# Substitutions in a minibinder against RimP

The target is the bacterial ribosome maturation factor RimP.

Target sequence: MIHKESIVNLIESYLAENSLFLVDIKVSSENDIEITIESTEVVDIRNCADISKIVESGLDRDLEDYSLTVSSAGLDQPFKVFRQYQKFIGKEVEVVFKNGTKQTAILSGAEEDKIELSFSRLEKVEGKKKRERVEICQFFTLEEIKSTKPFINFR

Starting minibinder sequence: GSVTIIVTPGGVEEEEVEEAEEFIARLIREGRYNEITFTAEVPDGGRATLKVYGLAQPDLVKIAVEVAKELPSKTKRITFEKFTPPPR

Predicted complex (target, then binder):
Amino acid sequence: MIHKESIVNLIESYLAENSLFLVDIKVSSENDIEITIESTEVVDIRNCADISKIVESGLDRDLEDYSLTVSSAGLDQPFKVFRQYQKFIGKEVEVVFKNGTKQTAILSGAEEDKIELSFSRLEKVEGKKKRERVEICQFFTLEEIKSTKPFINFR
Amino acid sequence: GSVTIIVTPGGVEEEEVEEAEEFIARLIREGRYNEITFTAEVPDGGRATLKVYGLAQPDLVKIAVEVAKELPSKTKRITFEKFTPPPR
């Protein structure tokens, strides 16, 4: 049985040296290994190939056979690690709260347990015919958030 | 739309490379380096799959072919696709 900790140990130096970080790692009971990485810059297919070679060199197929997938993080996938929030500071995200509401906002800040969102919305103002745009910049705890993911705008 | 290049020890077909380069160039011209999915698989055993999501870039095809030639399998498949987000 192949353990994910062994794989992490194999690749962590490469990740650090190449401005990459681990987003997710899964090892099934069938030894299907899935490694998801992201970069503070851009993930290159060469990065995925290098990681594949490192894992292959550190495992022995004669002892345990396995399959290996190395991927960059999906563009529309919810964030799984703090470093992804840090990467998207200043960029648009879609947040789904645990109460079910969705909010598109600028991720203006991120801490380990909370994020700061900036957005505007139209609100009814007492005594006025037209709704007015109100700017909101507020921290929300990760505890009240179901998911945060990149907002992709195709124009 | 997608474009596939087959890499063997004998090399690659120039026409496939040209088609992939034209495909990537079109994604870049549609502006903003639209997101693309790159899959390089090892057909002869299927032991490793590489996927990269990101913006199209000028040398992507050249880099992908070079990487595929370095993989241990004899036959490799590189597929270039435009990223299409799932419906919300």

All structures and binding effects described here are computed, not measured.

Round 1. K51R+G54T alters the binder's third strand, where K51 forms backbone hydrogen bonds with target V70 and S72 and rests on S71, while G54 grazes target L75. The variant is predicted to associate far less readily than the starting design, which is kept. No reliable bound structure emerges. Threonine may restrict a backbone that needs glycine's freedom, but its effect cannot be separated from that of the arginine.

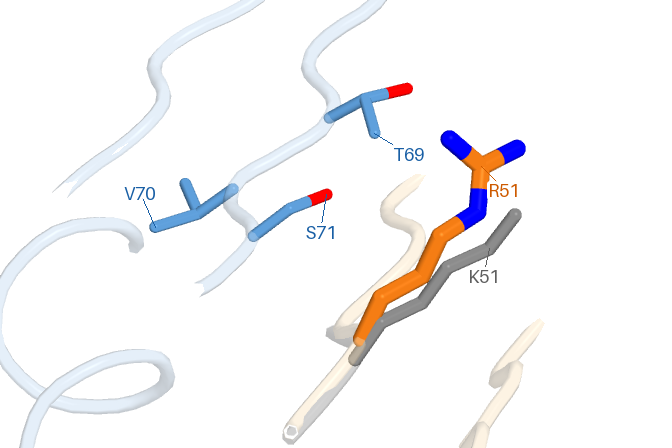
K51R beside target T69, V70 and S71, with the old side chain gray, the new one orange and target residues blue. Dashes in these pictures mark polar contacts in a single prediction; a bond that most other predictions lack is treated as absent in the text.

Round 2. E66D shortens a side chain in the binder's second helix that forms a salt bridge with target R46. The modelled binding is much looser, and the starting design stays. The variant cannot be placed on the target with confidence. Since aspartate keeps the charge, its shorter reach or lower helix propensity may be responsible.

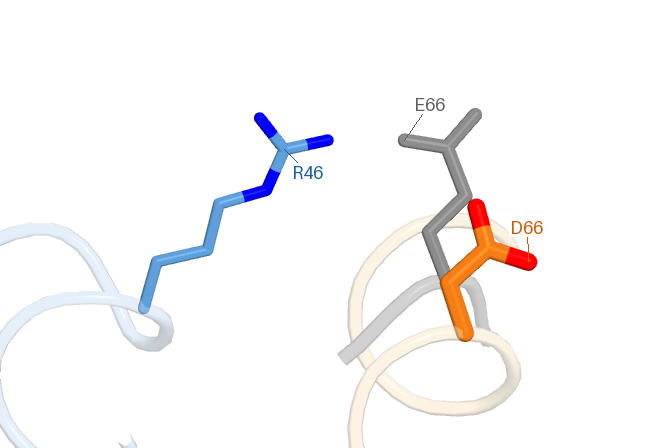
E66D beside target R46.

Round 3. P85Y replaces a binder loop proline that lies against target F154. In this mutant, predicted binding is greatly diminished, and the substitution is dropped. There is no dependable complex to inspect. Proline may hold the loop in a shape that a larger, more flexible residue cannot maintain.

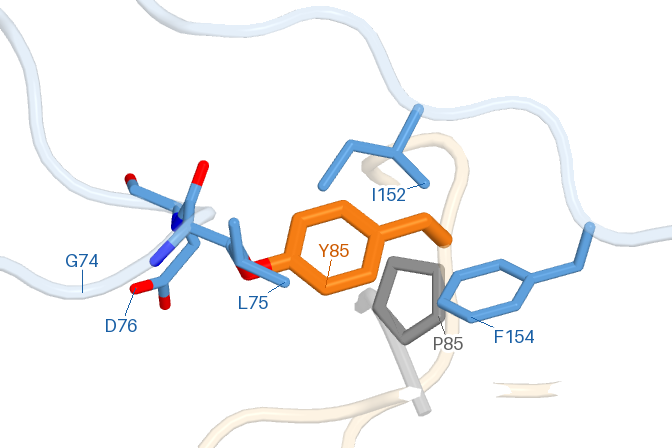
P85Y with target L75, D76, I152 and F154.

Round 4. A48W+T49L changes neighbors in the third strand. Binder A48 lightly touches target S52 and L68, while T49 pairs its backbone with target L68 and V70 and leans on T69. Should both substitutions be made, recognition is expected to deteriorate sharply, so neither is kept. The binder shifts, with W48 against target S52 and L49 retaining only the backbone bond to target V70. Binder L50 also loses target C48, and binder F83 loses target L75. The bulky tryptophan may displace the strand, or the strand may depend on threonine's beta branching.

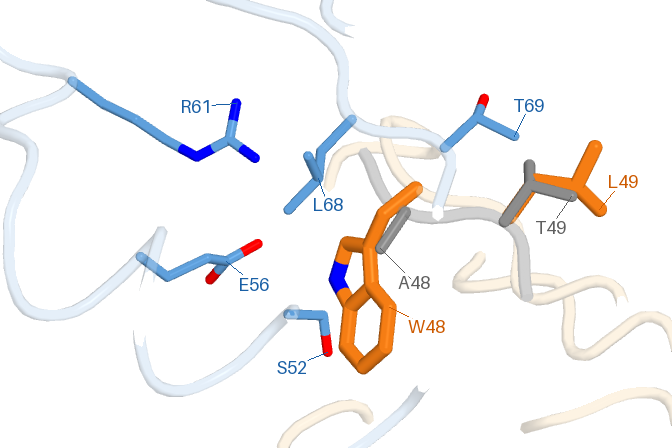
A48W+T49L with target S52, E56, R61, L68 and T69.

Round 5. A48V alone modestly enlarges the binder alanine that brushes target S52 and L68. The substitution is predicted to improve binding, and this variant becomes the best design so far. V48 makes light contact with target S52, E56, R61 and L68, and binder Y53 now packs against target S72. Valine favors strand geometry, so it may steady the pairing while adding only a little bulk.

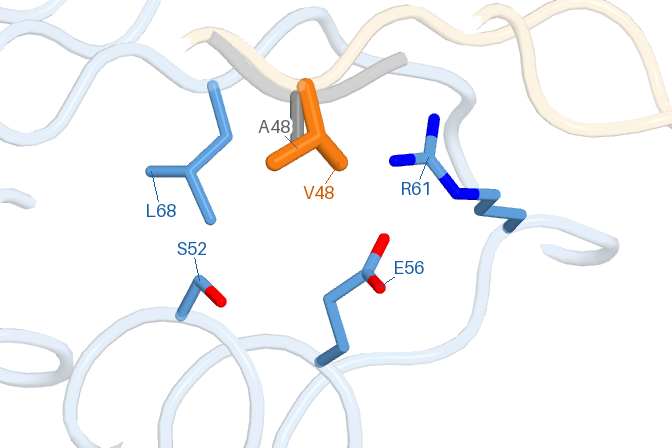
A48V with target S52, E56, R61 and L68.

Round 6. K51G, added to the A48V design, removes the binder side chain that rests on target S71. Our calculations indicate that it disfavors complex formation, and lysine is retained. The backbone bonds to target V70 and S72 survive, but the S71 contact disappears, and a new contact between binder I63 and target R46 does not make up the difference. Lost packing and a more flexible strand are both plausible costs.

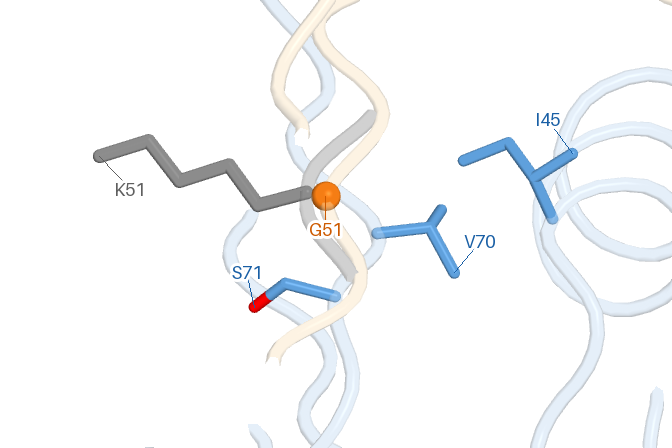
K51G with target I45, V70 and S71.

Round 7. F83Y adds a hydroxyl to a binder loop residue nestled against target L75, D76 and F154. The variant is predicted to associate about as readily as the best design so far and is not adopted. Y83 keeps those contacts and hydrogen bonds to target D76, while binder P86 loses its contact with that aspartate. The gain and loss may cancel, or the new bond may merely replace one to water.

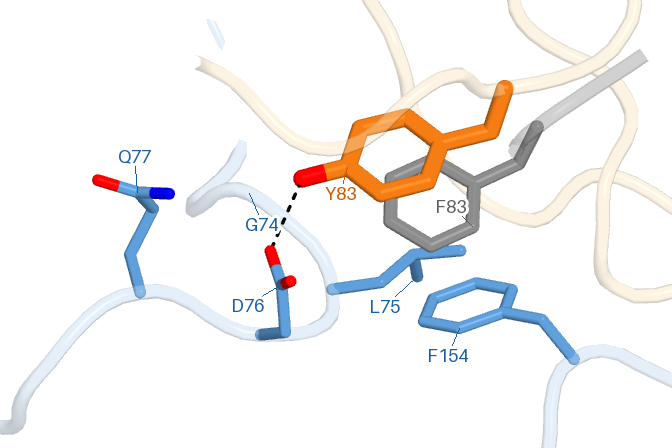
F83Y with target L75, D76, Q77 and F154.

Round 8. F38I+G46R changes the binder's second and third strands. F38 sits against target I45, and G46 only skims target R61, D65 and Y66. The computed binding is tighter, and both substitutions join A48V in the best design so far. The new binder R46 forms salt bridges with target D32 and D65, hydrogen bonds to the backbone of E30, and lies along D65, Y66 and S67. Binder R47 gains a backbone hydrogen bond to target S67. Meanwhile, binder I38 hardly reaches target I45, binder Y53 loses its packing against target S72, and binder D44 approaches the like-charged target D65. Arginine's fit to this acidic patch is the likeliest source of the gain, although neither substitution is tested alone.

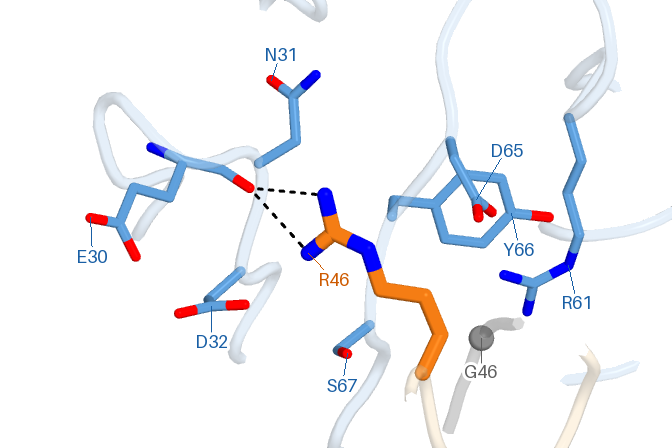
G46R with target E30, D32, D65, Y66 and S67.

Round 9. V67Y places an aromatic ring in the binder's second helix, where valine rests against target R46. Predicted binding of the mutant is diminished, so valine stays. Y67 hydrogen bonds to target R46 and packs against both it and target A49. These added contacts do not explain the result, though the large ring may be awkward to accommodate.

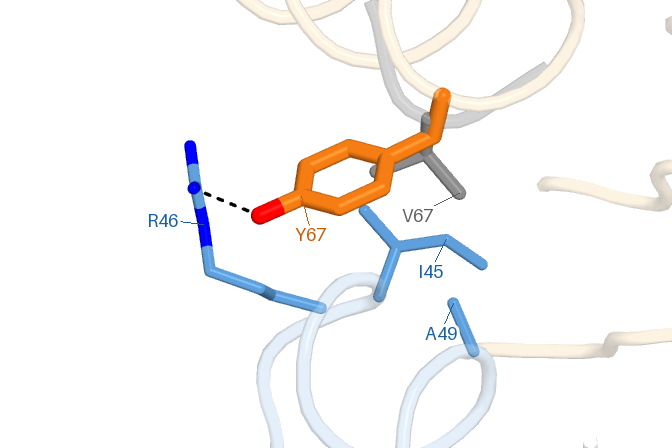
V67Y with target I45, R46 and A49.

Round 10. F83V shrinks the binder loop residue that touches target L75, D76 and F154. With this substitution, recognition is expected to continue essentially unaltered, and the best design so far keeps phenylalanine. V83 loses target D76 but still meets L75 and F154. Taken with F83Y, this suggests that nonpolar contact is sufficient here without an aromatic ring.

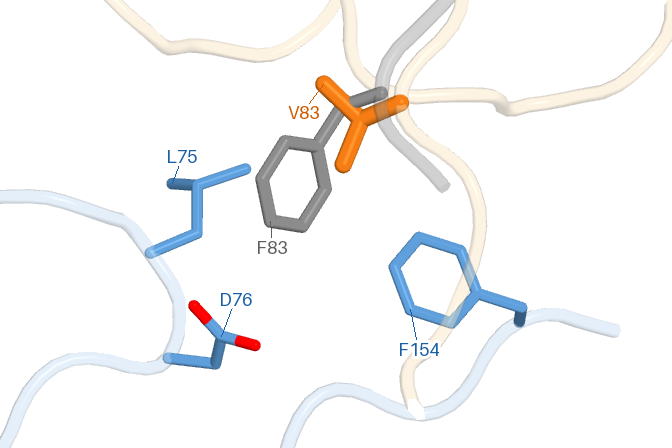
F83V with target L75, D76 and F154.

Round 11. E66W+P85W introduces two tryptophans. At this stage binder E66 only grazes target R46, while binder P85 still lies on target F154. The pair is predicted to weaken binding severely and is discarded. No trustworthy binding arrangement is found. Either substitution could be responsible, since both positions are also sensitive to the earlier single changes.

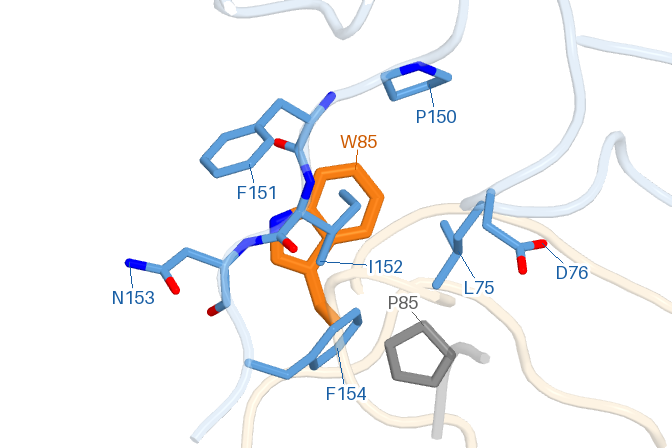
P85W, with the variant overlaid on the earlier design's pose, near target L75, D76 and P150 through F154.

Round 12. R32N+Y53F alters a binder loop and the third strand. R32 has marginal contact with target F154 and R155, while Y53 makes a backbone hydrogen bond to target S72 and covers A73, G74 and L75. Our calculations indicate that the pair is roughly neutral toward complex formation, and it is not carried forward. N32 has no persistent target contact, and F53 keeps the backbone bond and the packing against target G74 and L75. Both the arginine and the tyrosine hydroxyl appear dispensable.

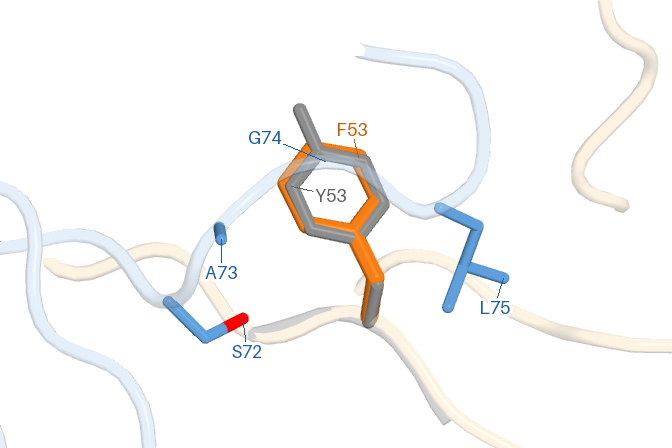
Y53F with target S72, A73, G74 and L75.

Round 13. V52T swaps a methyl for a hydroxyl where the binder's third strand meets target V43 and I45. The variant is predicted to associate about as readily as the best design so far, which stands. T52 keeps target I45 but loses V43, and binder Y53 regains packing against target S72. Threonine's similar branched shape probably preserves the fit.

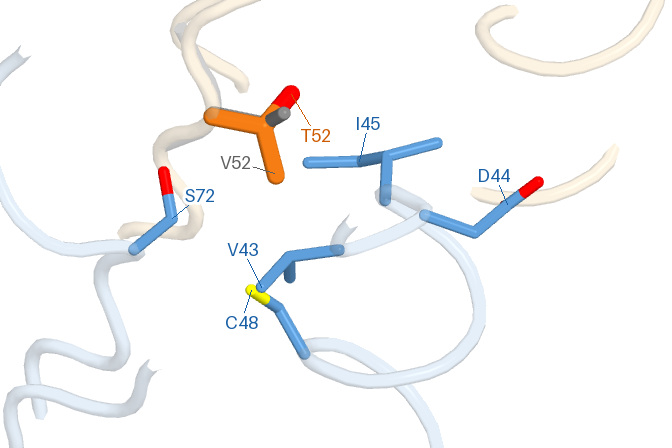
V52T with target V43, I45, C48 and S72.

Round 14. Y53M puts a flexible chain in place of the binder ring that covers target A73, G74 and L75. Its modelled affinity is practically indistinguishable from that of the best design so far, and tyrosine is retained. M53 still contacts target G74 and L75 and keeps the backbone bond to S72. As with phenylalanine, a sizable nonpolar side chain seems to be enough.

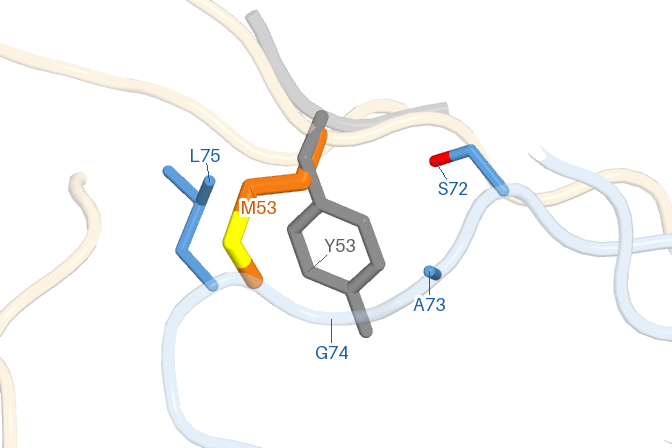
Y53M with target S72, A73, G74 and L75.

Round 15. V67D puts a negative charge where the binder's valine lies against target R46. Predicted binding of this mutant is greatly diminished, and it is set aside. Despite the nearby positive charge, no convincing complex forms. Aspartate is costly to shield from water and is a poor helix former. Together with V67Y, the result suggests a preference for a compact nonpolar residue.

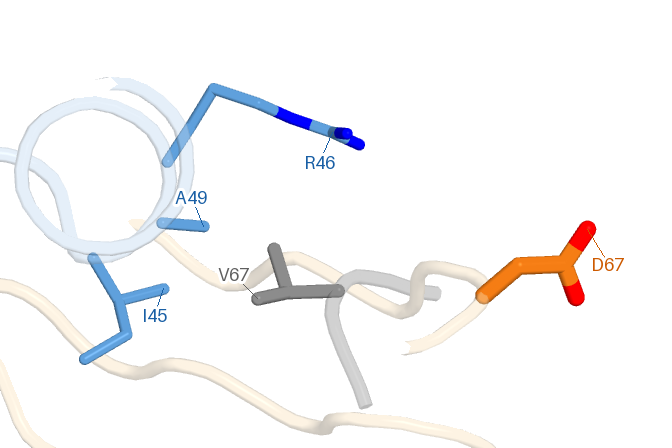
V67D, with the variant overlaid on the earlier design's pose, near target I45, R46 and A49.

Round 16. R47L+E70Y removes two binder charges. R47 in the third strand bonds through its backbone to target S67 and L68, while E70 in the second helix forms salt bridges with target R46 and K53. Should both substitutions be made, recognition is expected to deteriorate sharply, so neither is kept. The binder's position on the target becomes uncertain. Loss of the salt bridges is a plausible cause, but a contribution from R47L cannot be excluded.

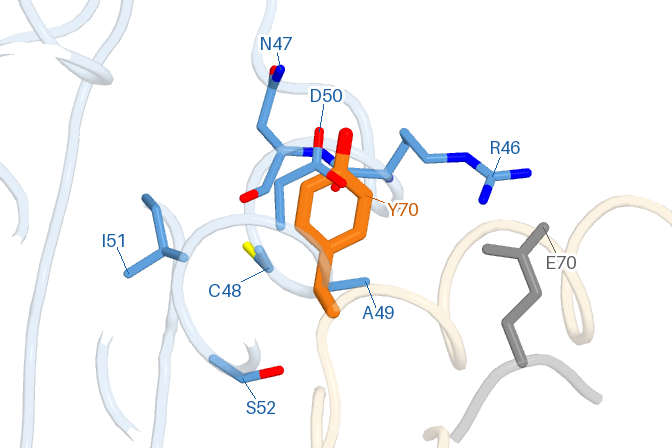
E70Y, with the variant overlaid on the earlier design's pose, near target R46 through S52.

The best design overall carries F38I+G46R+A48V. It is predicted to bind far better than the starting design, and its interface is modelled with confidence.

Final sequence: GSVTIIVTPGGVEEEEVEEAEEFIARLIREGRYNEITITAEVPDGRRVTLKVYGLAQPDLVKIAVEVAKELPSKTKRITFEKFTPPPR

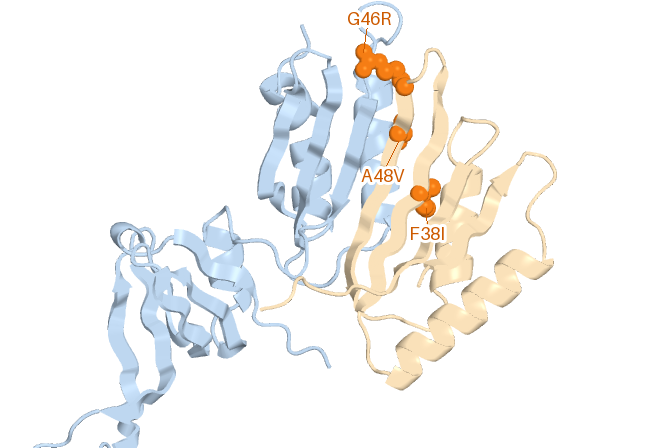
The whole final complex, with the target pale blue, the binder pale orange and the F38I+G46R+A48V side chains as orange spheres.

Against RimP, the predictions favor a binder strand, spanning positions 47 to 53, whose backbone hydrogen bonds to the target from S67 to S72. Along it they favor valine at 48 and the retention of K51, with binder L50 packing against target C48, A49 and V70. Binder position 52 accepts valine or threonine, and position 53 accepts tyrosine, phenylalanine or methionine. Arginine at binder position 46, tested only together with I38, complements target D32 and D65.

In the binder's helix, the predictions favor glutamate at 66 and compact, nonpolar V67 near target R46, with binder E70 bridging to target R46 and K53. In the binder's terminal loop, they favor P85 against target F154, while position 83 can meet target L75 and F154 with phenylalanine, tyrosine or valine. The binder changes they advise against are glycine at 51, aspartate at 66 or 67, and tyrosine at 67 or 85, along with the pairs K51R+G54T, A48W+T49L, E66W+P85W and R47L+E70Y.